User: A lysine on one helix of my target sits against both a tryptophan and a glutamate of my nanobody. The target is the immunity protein CdiI-YPIII from Yersinia pseudotuberculosis serotype O:3.

Target: MNDIVKSAWASVKMNTDFICVDTYSGYRSNQLDPLGVQHLSSPDVSDLDLGEMVKDALSHSRFVLPAPRTDIWIHPEVTFDLDLYDSRRTVERYDEWVKKLMVHYGYKTKRALFKDMKSCDICCNHDAITISPTRHEKLEVWGGTGLKGSDNVILSVDSSPTEIGAGLRLALSRCKG

Starting nanobody: QVQLVESGGGMVQPGGSLRLSCAASGFTFSEAVMSWVRRAPGKGPEWVSVISRDGSVSSYADSVEGRFTISRDNAKNTLYLQMNSLKPEDTALYYCAREELSDFWQQREYWGQGTQVTVSS

Folding the sequences together gives this model.
């Protein structure tokens, strides 16, 4: 068969005022899923509660392509959602997220919202939960410059919520920029 | 029990104005971030505007910026939307919503029945 592995995804962003854990969905690439969940809490949230937020976000992740294809092998568990892949709607959802956060926390500028913001990517498959730190490259861009695979936090799929929360804290401590 | 009751809709010609109201009960209104959402015929919900708990900060979708003004009166538990320079594309059923921190993408919690705005010649 093919070597593609069914996966679930989440993204984490943290600044001094909040931690936000969002469901991401896709197939090989992934994006914010409006049918998933967003958890928003104090940065001081317990490891237990943080891990529960991550588990819940991952549990809503969808393994999704935009439409059926006949030109390549497609994993048998994939579903289809064209709207998830509409880039115009993705931009609108992101803009709404920014504007709502600015109103909720009283930020007057995007610069204030994104100041010192850390981001981690989370991928869960049958082998492991992998939490990857990032570098804050530009105001609204996080990437991998100066980070290696050894910087990832790798957890058993059977990890407790407390272990997941602690692992995420470790990955966040490894973020750069 | 949370209740949100929208009013003030109606028919208006392009360029006209309407003021929507939303009466809230069943929660501490002054502690909630509030928003307006609309649903045009055949389309899914579209966020319109959001306002902070004390009303000091507000934000708008690009499609209505400069034409619509969100406001609130915490003493009366009422949210408002002043709509000016109305266009046919503003035709929709308008709802107010309480914004939950954990539900940004799961669509608005505690929608009322909405109030219809129709902009046509």
């Amino acid at each position: 068969m093919n070597d593609i592995v069914k996966s679930a995804w989440a993204s984490v962003k943290m600044n001094t005022d909040f931690i936000c854990v969002d469901t991401y969905s896709g197939y090989r690439s992934n994006q914010l899923d409006p049918l998933g969940v967003q958890h928003l809490s104090s940065p001081d949230v317990s490891d237990l509660d943080l891990g529960e937020m991550v588990k819940d976000a991952l549990s809503h992740s969808r393994f999704v392509l935009p439409a059926p294809r006949t030109d390549i092998w497609i994993h048998p568990e994939v579903t289809f959602d064209l709207d998830l892949y509409d880039s115009r709607r993705t931009v609108e959802r992101y803009d709404e997220w920014v504007k709502k956060l600015m109103v909720h926390y009283g930020y007057k500028t995007k610069r204030a919202l994104f100041k010192d913001m850390k981001s981690c990517d989370i991928c869960c498959n049958h082998d492991a939960i992998t939490i990857s730190p990032t570098r804050h490259e530009k105001l609204e861009v996080w990437g991998g410059t100066g980070l290696k695979g050894s910087d990832n936090v790798i957890l058993s799929v059977d990890s407790s919520p407390t272990e997941i929360g602690a692992g995420l804290r470790l990955a966040l401590s490894r973020c750069k920029g | 029990q949370v209740q949100l009751v929208e009013s003030g809709g109606g028919m208006v010609q392009p360029g006209g104005s309407l003021r929507l109201s939303c009466a809230a009960s069943g929660f501490t209104f002054s502690e909630a971030v509030m928003s307006w959402v609309r649903r045009a015929p055949g389309k899914g919900p579209e966020w319109v505007s959001v306002i902070s708990r004390d009303g000091s900060v507000s934000s708008y979708a690009d499609s209505v910026e400069g034409r619509f003004t969100i406001s609130r009166d915490n003493a009366k538990n009422t949210l408002y939307l002043q709509m000016n320079s109305l266009k046919p594309e503003d035709t929709a059923l308008y709802y107010c919503a309480r914004e939950e921190l954990s539900d940004f993408w799961q669509q608005r919690e505690y929608w009322g029945q909405g109030t219809q705005v129709t902009v046509s010649s």

Reply: That is target K100, which packs against binder W47 and forms a salt bridge with binder E99. Binder CDR3 reaches a target strand at Q38 and L40. Numbering is sequential along each chain, without an antibody scheme. Every structure and binding outcome here comes from computation rather than experiment.

User: Does the F104L/W105F design bind more tightly than the starting nanobody?

Reply: Yes, slightly more tightly in the prediction, so both mutations stay. Binder F104 only grazes target L40, whereas leucine packs against target Q38, which position 105 still contacts. The smaller pair may fit the strand more easily.

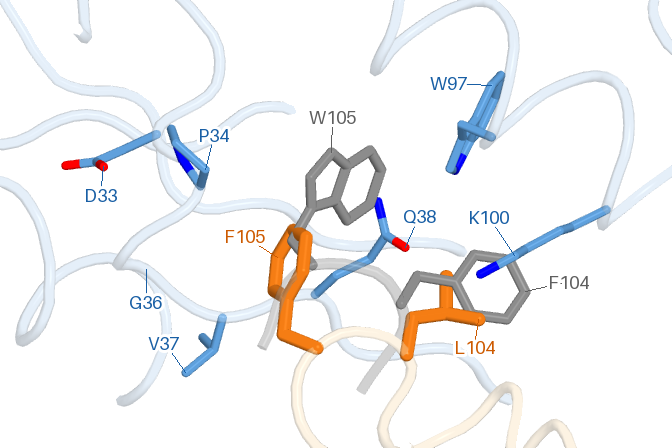
F104L/W105F near target Q38 and W97, with old side chains gray, new ones orange and target residues blue. In every panel, a dashed line is a polar contact in that particular model; a bond that most other predictions lack is treated as absent in the text.

User: Does E99Q/L101W/S102K leave affinity intact?

Reply: No, predicted affinity drops, and the design is set aside. The pose shifts: binder W101 contacts more of the target, and K102 pairs with target D56. But binder Q99 loses the salt bridge to target K100, which may outweigh those gains.

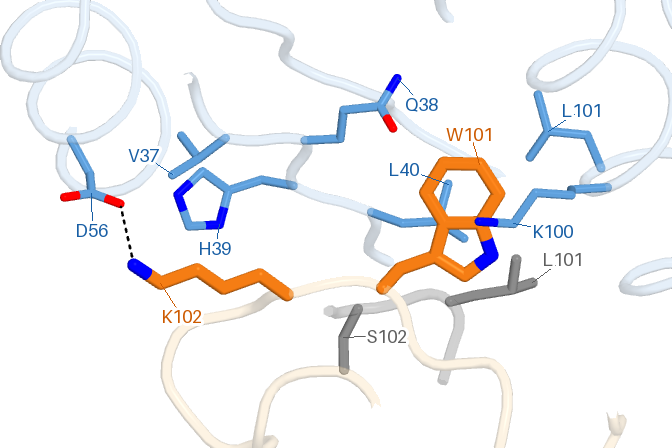
L101W and S102K near target Q38, L40 and D56.

User: Would I regret ordering V57I/S102K/Q107T?

Reply: Not really; predicted binding is about unchanged, and none is kept. Binder I57 packs against target V103 and G106, where valine made only glancing contact. Binder T107 gains a hydrogen bond to target K100, while K102, like serine, merely brushes the strand.

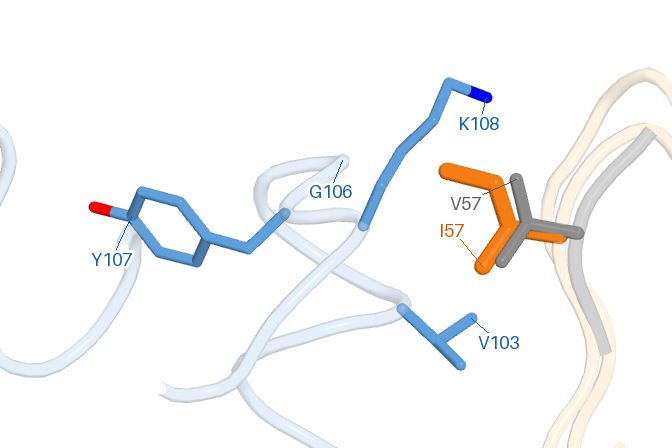
V57I beside target V103 and G106.

User: Is I51L/S58T/L104V bad news for binding?

Reply: Yes, predicted binding is far worse, so it is dropped. Beforehand, binder I51 and S58 skim target V103, and L104 rests on target Q38. The mutant cannot be placed reliably, leaving the cause unclear.

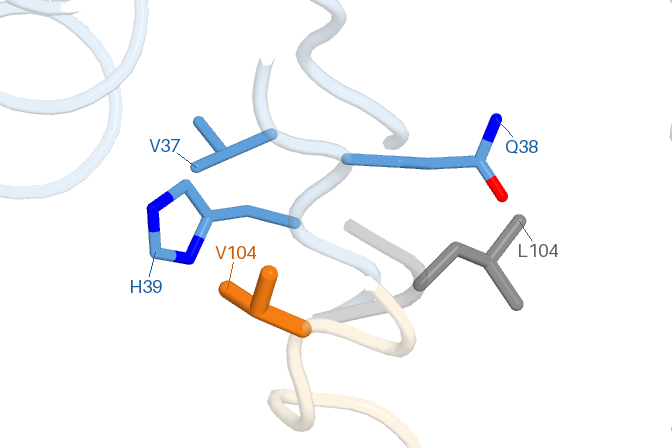
L104V near target V37, Q38 and H39, with the old binder overlaid on the new pose.

User: Would V57I/S102K/D103Y help or hurt?

Reply: It is predicted to help, becoming the best design so far. Binder I57 again covers target V103 and G106, K102 settles against target H39, and Y103 packs on target V37, where aspartate had no stable partner. An aromatic ring plausibly suits that valine, though the earlier V57I/S102K design also differs at 107.

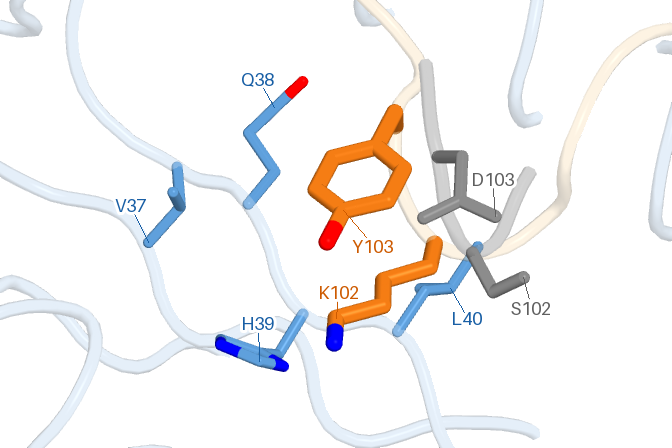
S102K and D103Y beside target V37 and H39.

User: Is V33L/S59E/Q106Y enhancing, neutral or detrimental?

Reply: Neutral in the model, and not kept. Binder L33 and E59 add contact with target V103. Binder Y106 trades hydrogen bonds to the target's L35 and G36 backbone for packing on P34 and L35 and a bond to R89. Gains and losses may cancel.

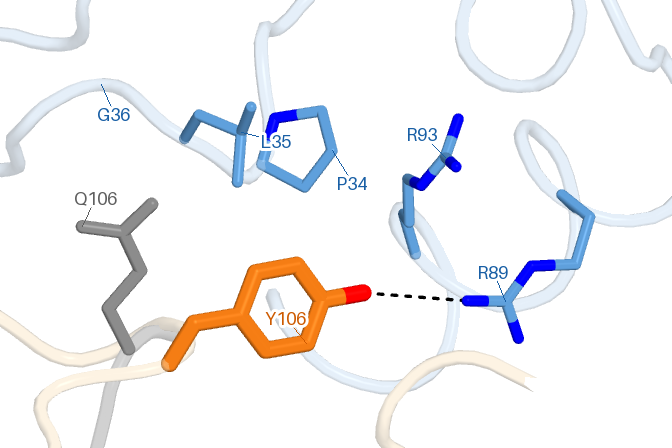
Q106Y near target P34, L35 and R89.

User: Does S56D/I57V/Q107T bind more tightly than the best design so far?

Reply: No, it is predicted to bind less tightly and is discarded. Binder positions 56 and 107 lack stable contacts either way. The shorter V57 loses target G106, and CDR3 contacts rearrange along the strand; either could contribute.

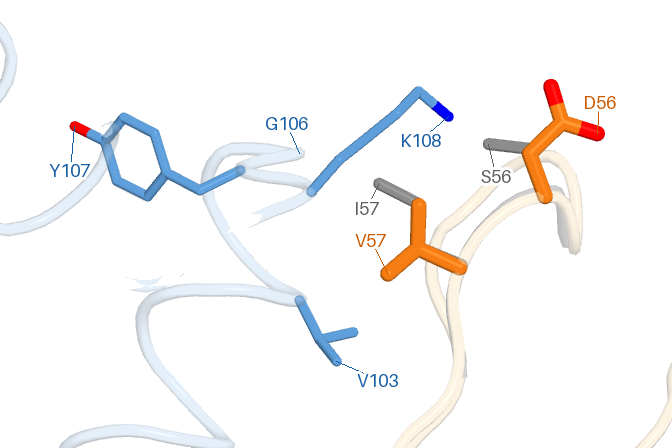
I57V and S56D near target V103 and G106.

User: Does affinity survive I57V/K102Y intact?

Reply: No, computed affinity falls, so neither stays. Binder V57 keeps its partners this time, and Y102 retains target H39 while adding V37, Q38 and D56. Binder L104 loses a backbone hydrogen bond to target K100, but the contacts do not clearly explain the drop.

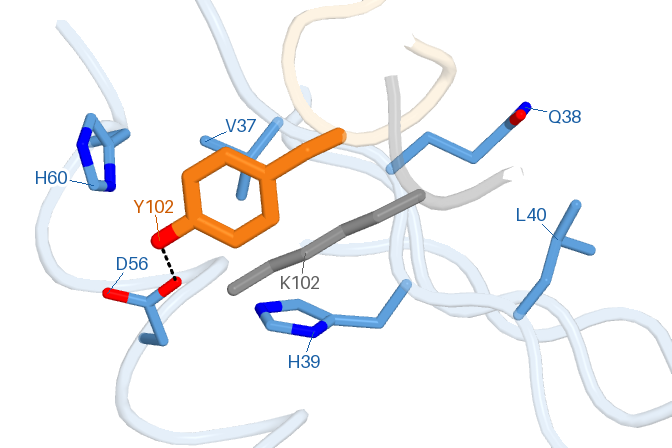
K102Y near target V37, H39 and D56.

User: Is R53K/E100D/Q106N an order I'd regret?

Reply: No, predicted binding improves, and all three carry forward. Binder K53 loses arginine's hydrogen bond to the target H104 backbone, position 100 remains without a steady partner, and N106 bonds to target G36 but no longer L35. These contacts do not account for the gain.

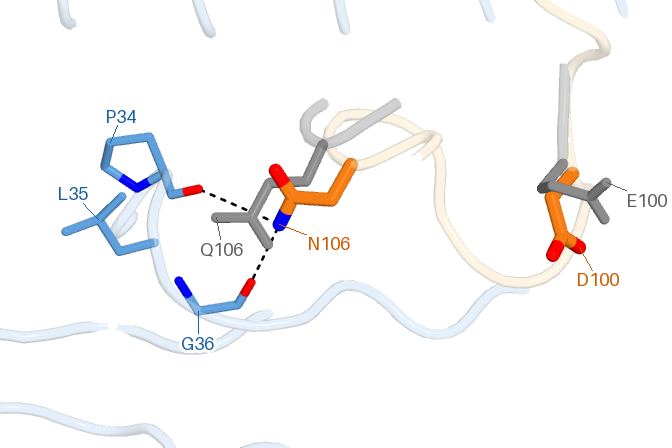
Q106N and E100D with target P34, L35 and G36.

User: Is A32Y/Y103R/Q107T bad news?

Reply: No, it is mildly good news for predicted binding and becomes the best design so far. The reason is unclear: binder positions 32 and 107 make no lasting contact, and R103 only grazes target Q38, giving up tyrosine's packing on V37 and H39.

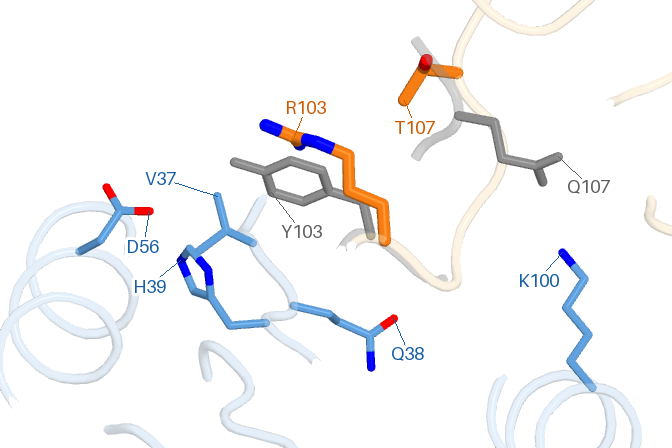
Y103R and Q107T with target V37, Q38 and H39.

User: Would S58T/L104F help or hurt the interaction?

Reply: Neither, really, by prediction, so it is not adopted. Binder position 58 still skims target V103. The larger F104 keeps target Q38 and adds packing on the target's L40, K100 and L101, but loses W97 and the backbone bond to K100, perhaps an even trade.

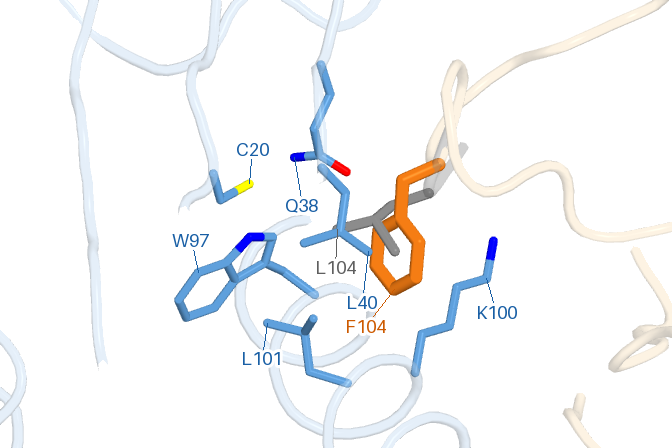
L104F among target Q38, L40, W97 and K100.

User: How would you classify S56G/I57V/R108S?

Reply: Neutral for modelled affinity, and not kept. Binder V57 retreats to a light touch on target V103, while positions 56 and 108 have no steady partner before or after. Binder R108's starting salt bridge to target E96 is already gone, which may make it dispensable.

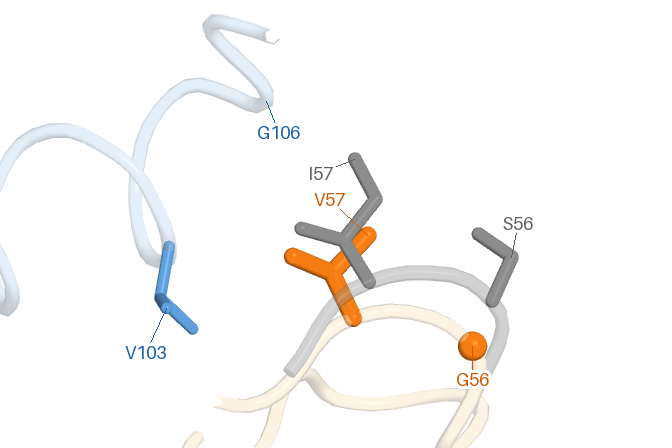
I57V and S56G near target V103 and G106.

User: Does V33Y/I51F/L101T bind more tightly?

Reply: No, far less tightly in the prediction, and it is dropped. Binder V33 and L101 both lean on target H104 beforehand, with L101 also on target L40 and I51 brushing target V103. Added bulk or lost leucine packing could be responsible, but no dependable pose shows which.

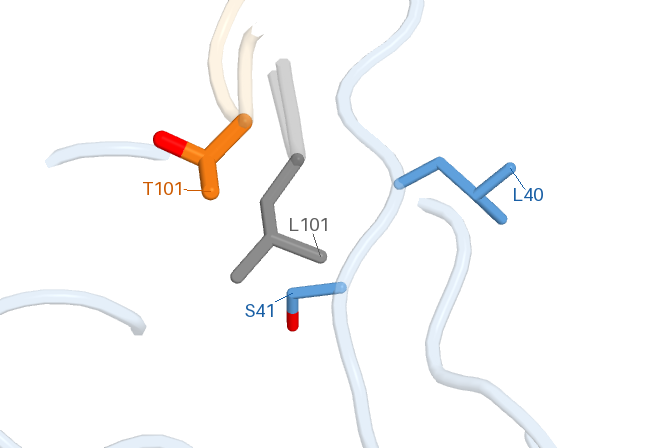
L101T near target L40 and S41, with the old binder overlaid on the new pose.

User: Does L104F/F105Y leave affinity where it is?

Reply: No, predicted affinity actually rises slightly, and both stay. Binder position 104 moves from target Q38 and W97 to V37 and H60. Binder Y105 keeps target L32, exchanges R93 and E96 for P34 and Q38, and hydrogen-bonds to D22 and Q38. Binder L101 and R103 also pair backbone to backbone with the target strand. Tyrosine's hydroxyl may help seat the loop, though it is never tested alone.

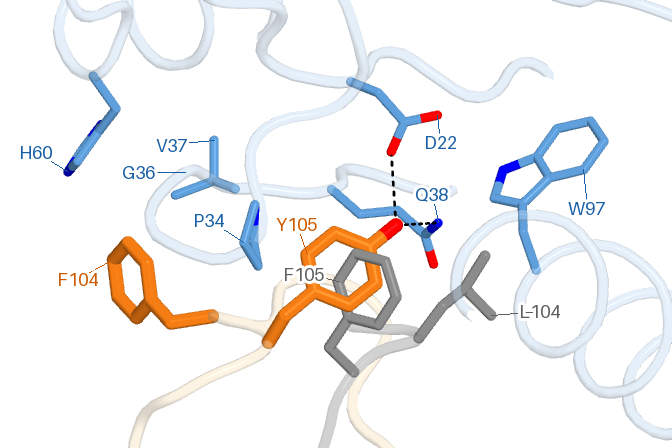
L104F/F105Y near target D22, V37, Q38 and H60.

User: Would I regret I57E/S59D/K102N?

Reply: Probably; predicted binding is far worse, with no trustworthy pose, so it is discarded. Acids replace binder I57, which lies on target V103 and G106, and S59, on target K99. Asparagine removes the charge that binder K102 now pairs with target D56. Burying charge and losing that bridge are plausible costs.

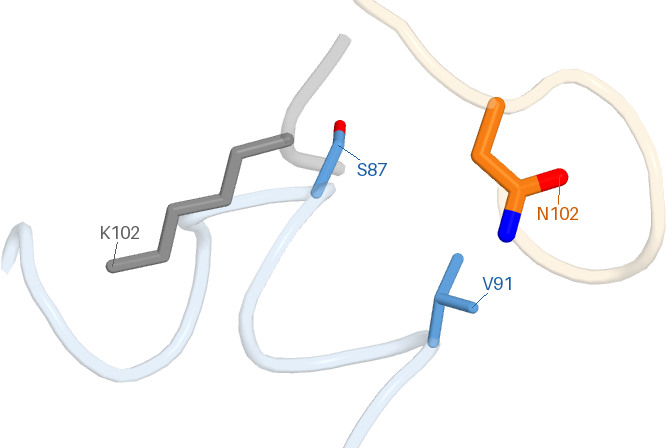
K102N with target S87 and V91, the old binder overlaid on the new pose.

User: Does V33H/L101Y/K102Q spell bad news?

Reply: Yes, modelled binding falls sharply, and none is kept. Larger, more polar rings replace binder V33 and L101, which pack on target H104 and L40, and glutamine cannot form the salt bridge to target D56. The new pose is too uncertain to separate these effects.

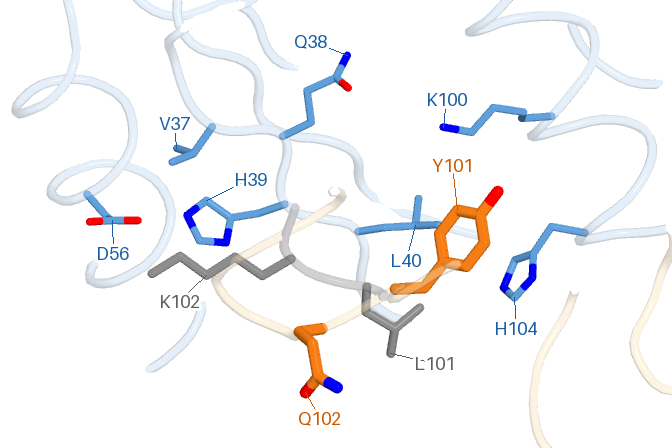
L101Y and K102Q near target L40, D56 and H104.

User: Does K102L/R103L help or hurt?

Reply: It is predicted to hurt and is set aside. Binder L102 still touches target H39 but loses the D56 salt bridge. Binder L103 keeps the backbone pairing with target Q38 and gains V37, but loses arginine's additional bond to Q38. Hydrophobic contact seems a poor substitute for those polar links.

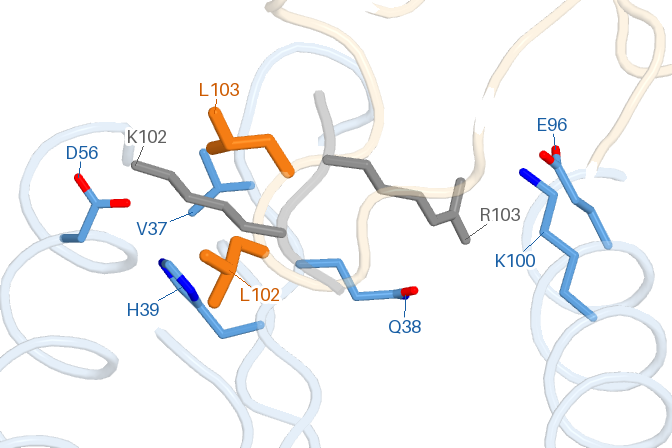
K102L/R103L beside target Q38, H39 and D56.

User: Classify V50Y/E99Y: enhancing, neutral or detrimental?

Reply: Strongly detrimental in the prediction, so it is dropped. Binder V50 fits against target K100 and V103, and E99 offsets that lysine's charge. Two tyrosines may crowd the helix while removing the salt bridge, although no reliable pose confirms this.

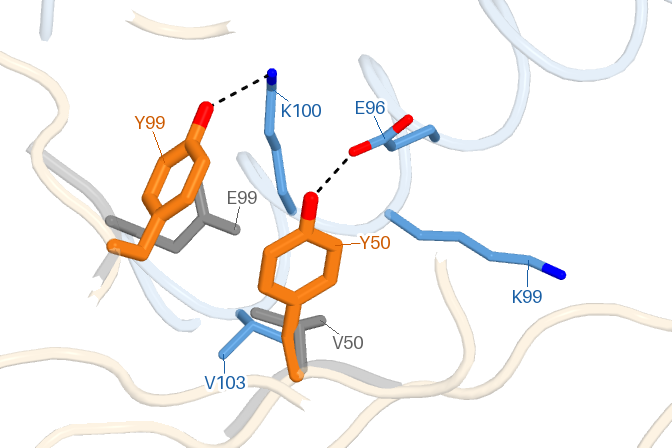
V50Y/E99Y near target K99, K100 and V103.

User: Which design is best overall?

Reply: The one carrying A32Y/R53K/V57I/E100D/S102K/D103R/W105Y/Q106N/Q107T, with position 104 back to phenylalanine. Its predicted binding is far better than the start's, and its modelled interface is moderately confident.

Final nanobody: QVQLVESGGGMVQPGGSLRLSCAASGFTFSEYVMSWVRRAPGKGPEWVSVISKDGSISSYADSVEGRFTISRDNAKNTLYLQMNSLKPEDTALYYCAREDLKRFYNTREYWGQGTQVTVSS

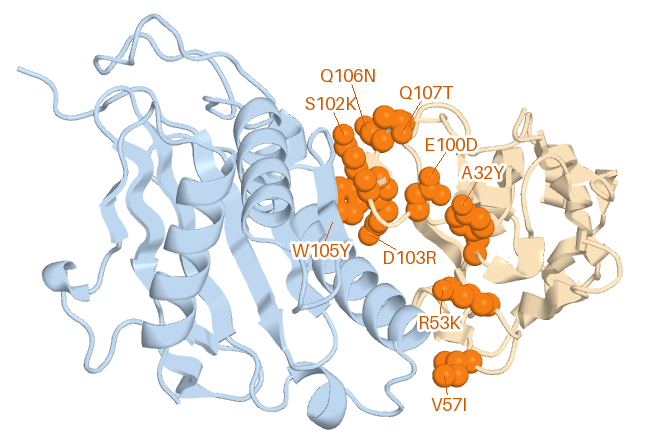
The final complex, with the target pale blue, the binder pale orange and side chains that differ from the start as orange spheres.

User: What does this target want from a binder?

Reply: Against the target helix bearing K99, K100, V103 and H104, the predictions favor compact hydrophobic residues at binder 33, 50 and 57, and an acid at binder 99. Binder W47, Y60 and D62 also hold this helix, though they are never varied.

Along the target strand from V37 to L40, they favor backbone pairing from binder L101 and R103, a lysine at 102 for target D56, a hydrophobic residue at 104, and a tyrosine at 105 for target D22 and Q38.

They disfavor designs that put bulky rings at binder 33, 50 or 101, acids at both 57 and 59, or uncharged residues in place of E99 or K102. Each preference is inferred from mutations made in groups, and extra contacts alone do not guarantee better predicted binding.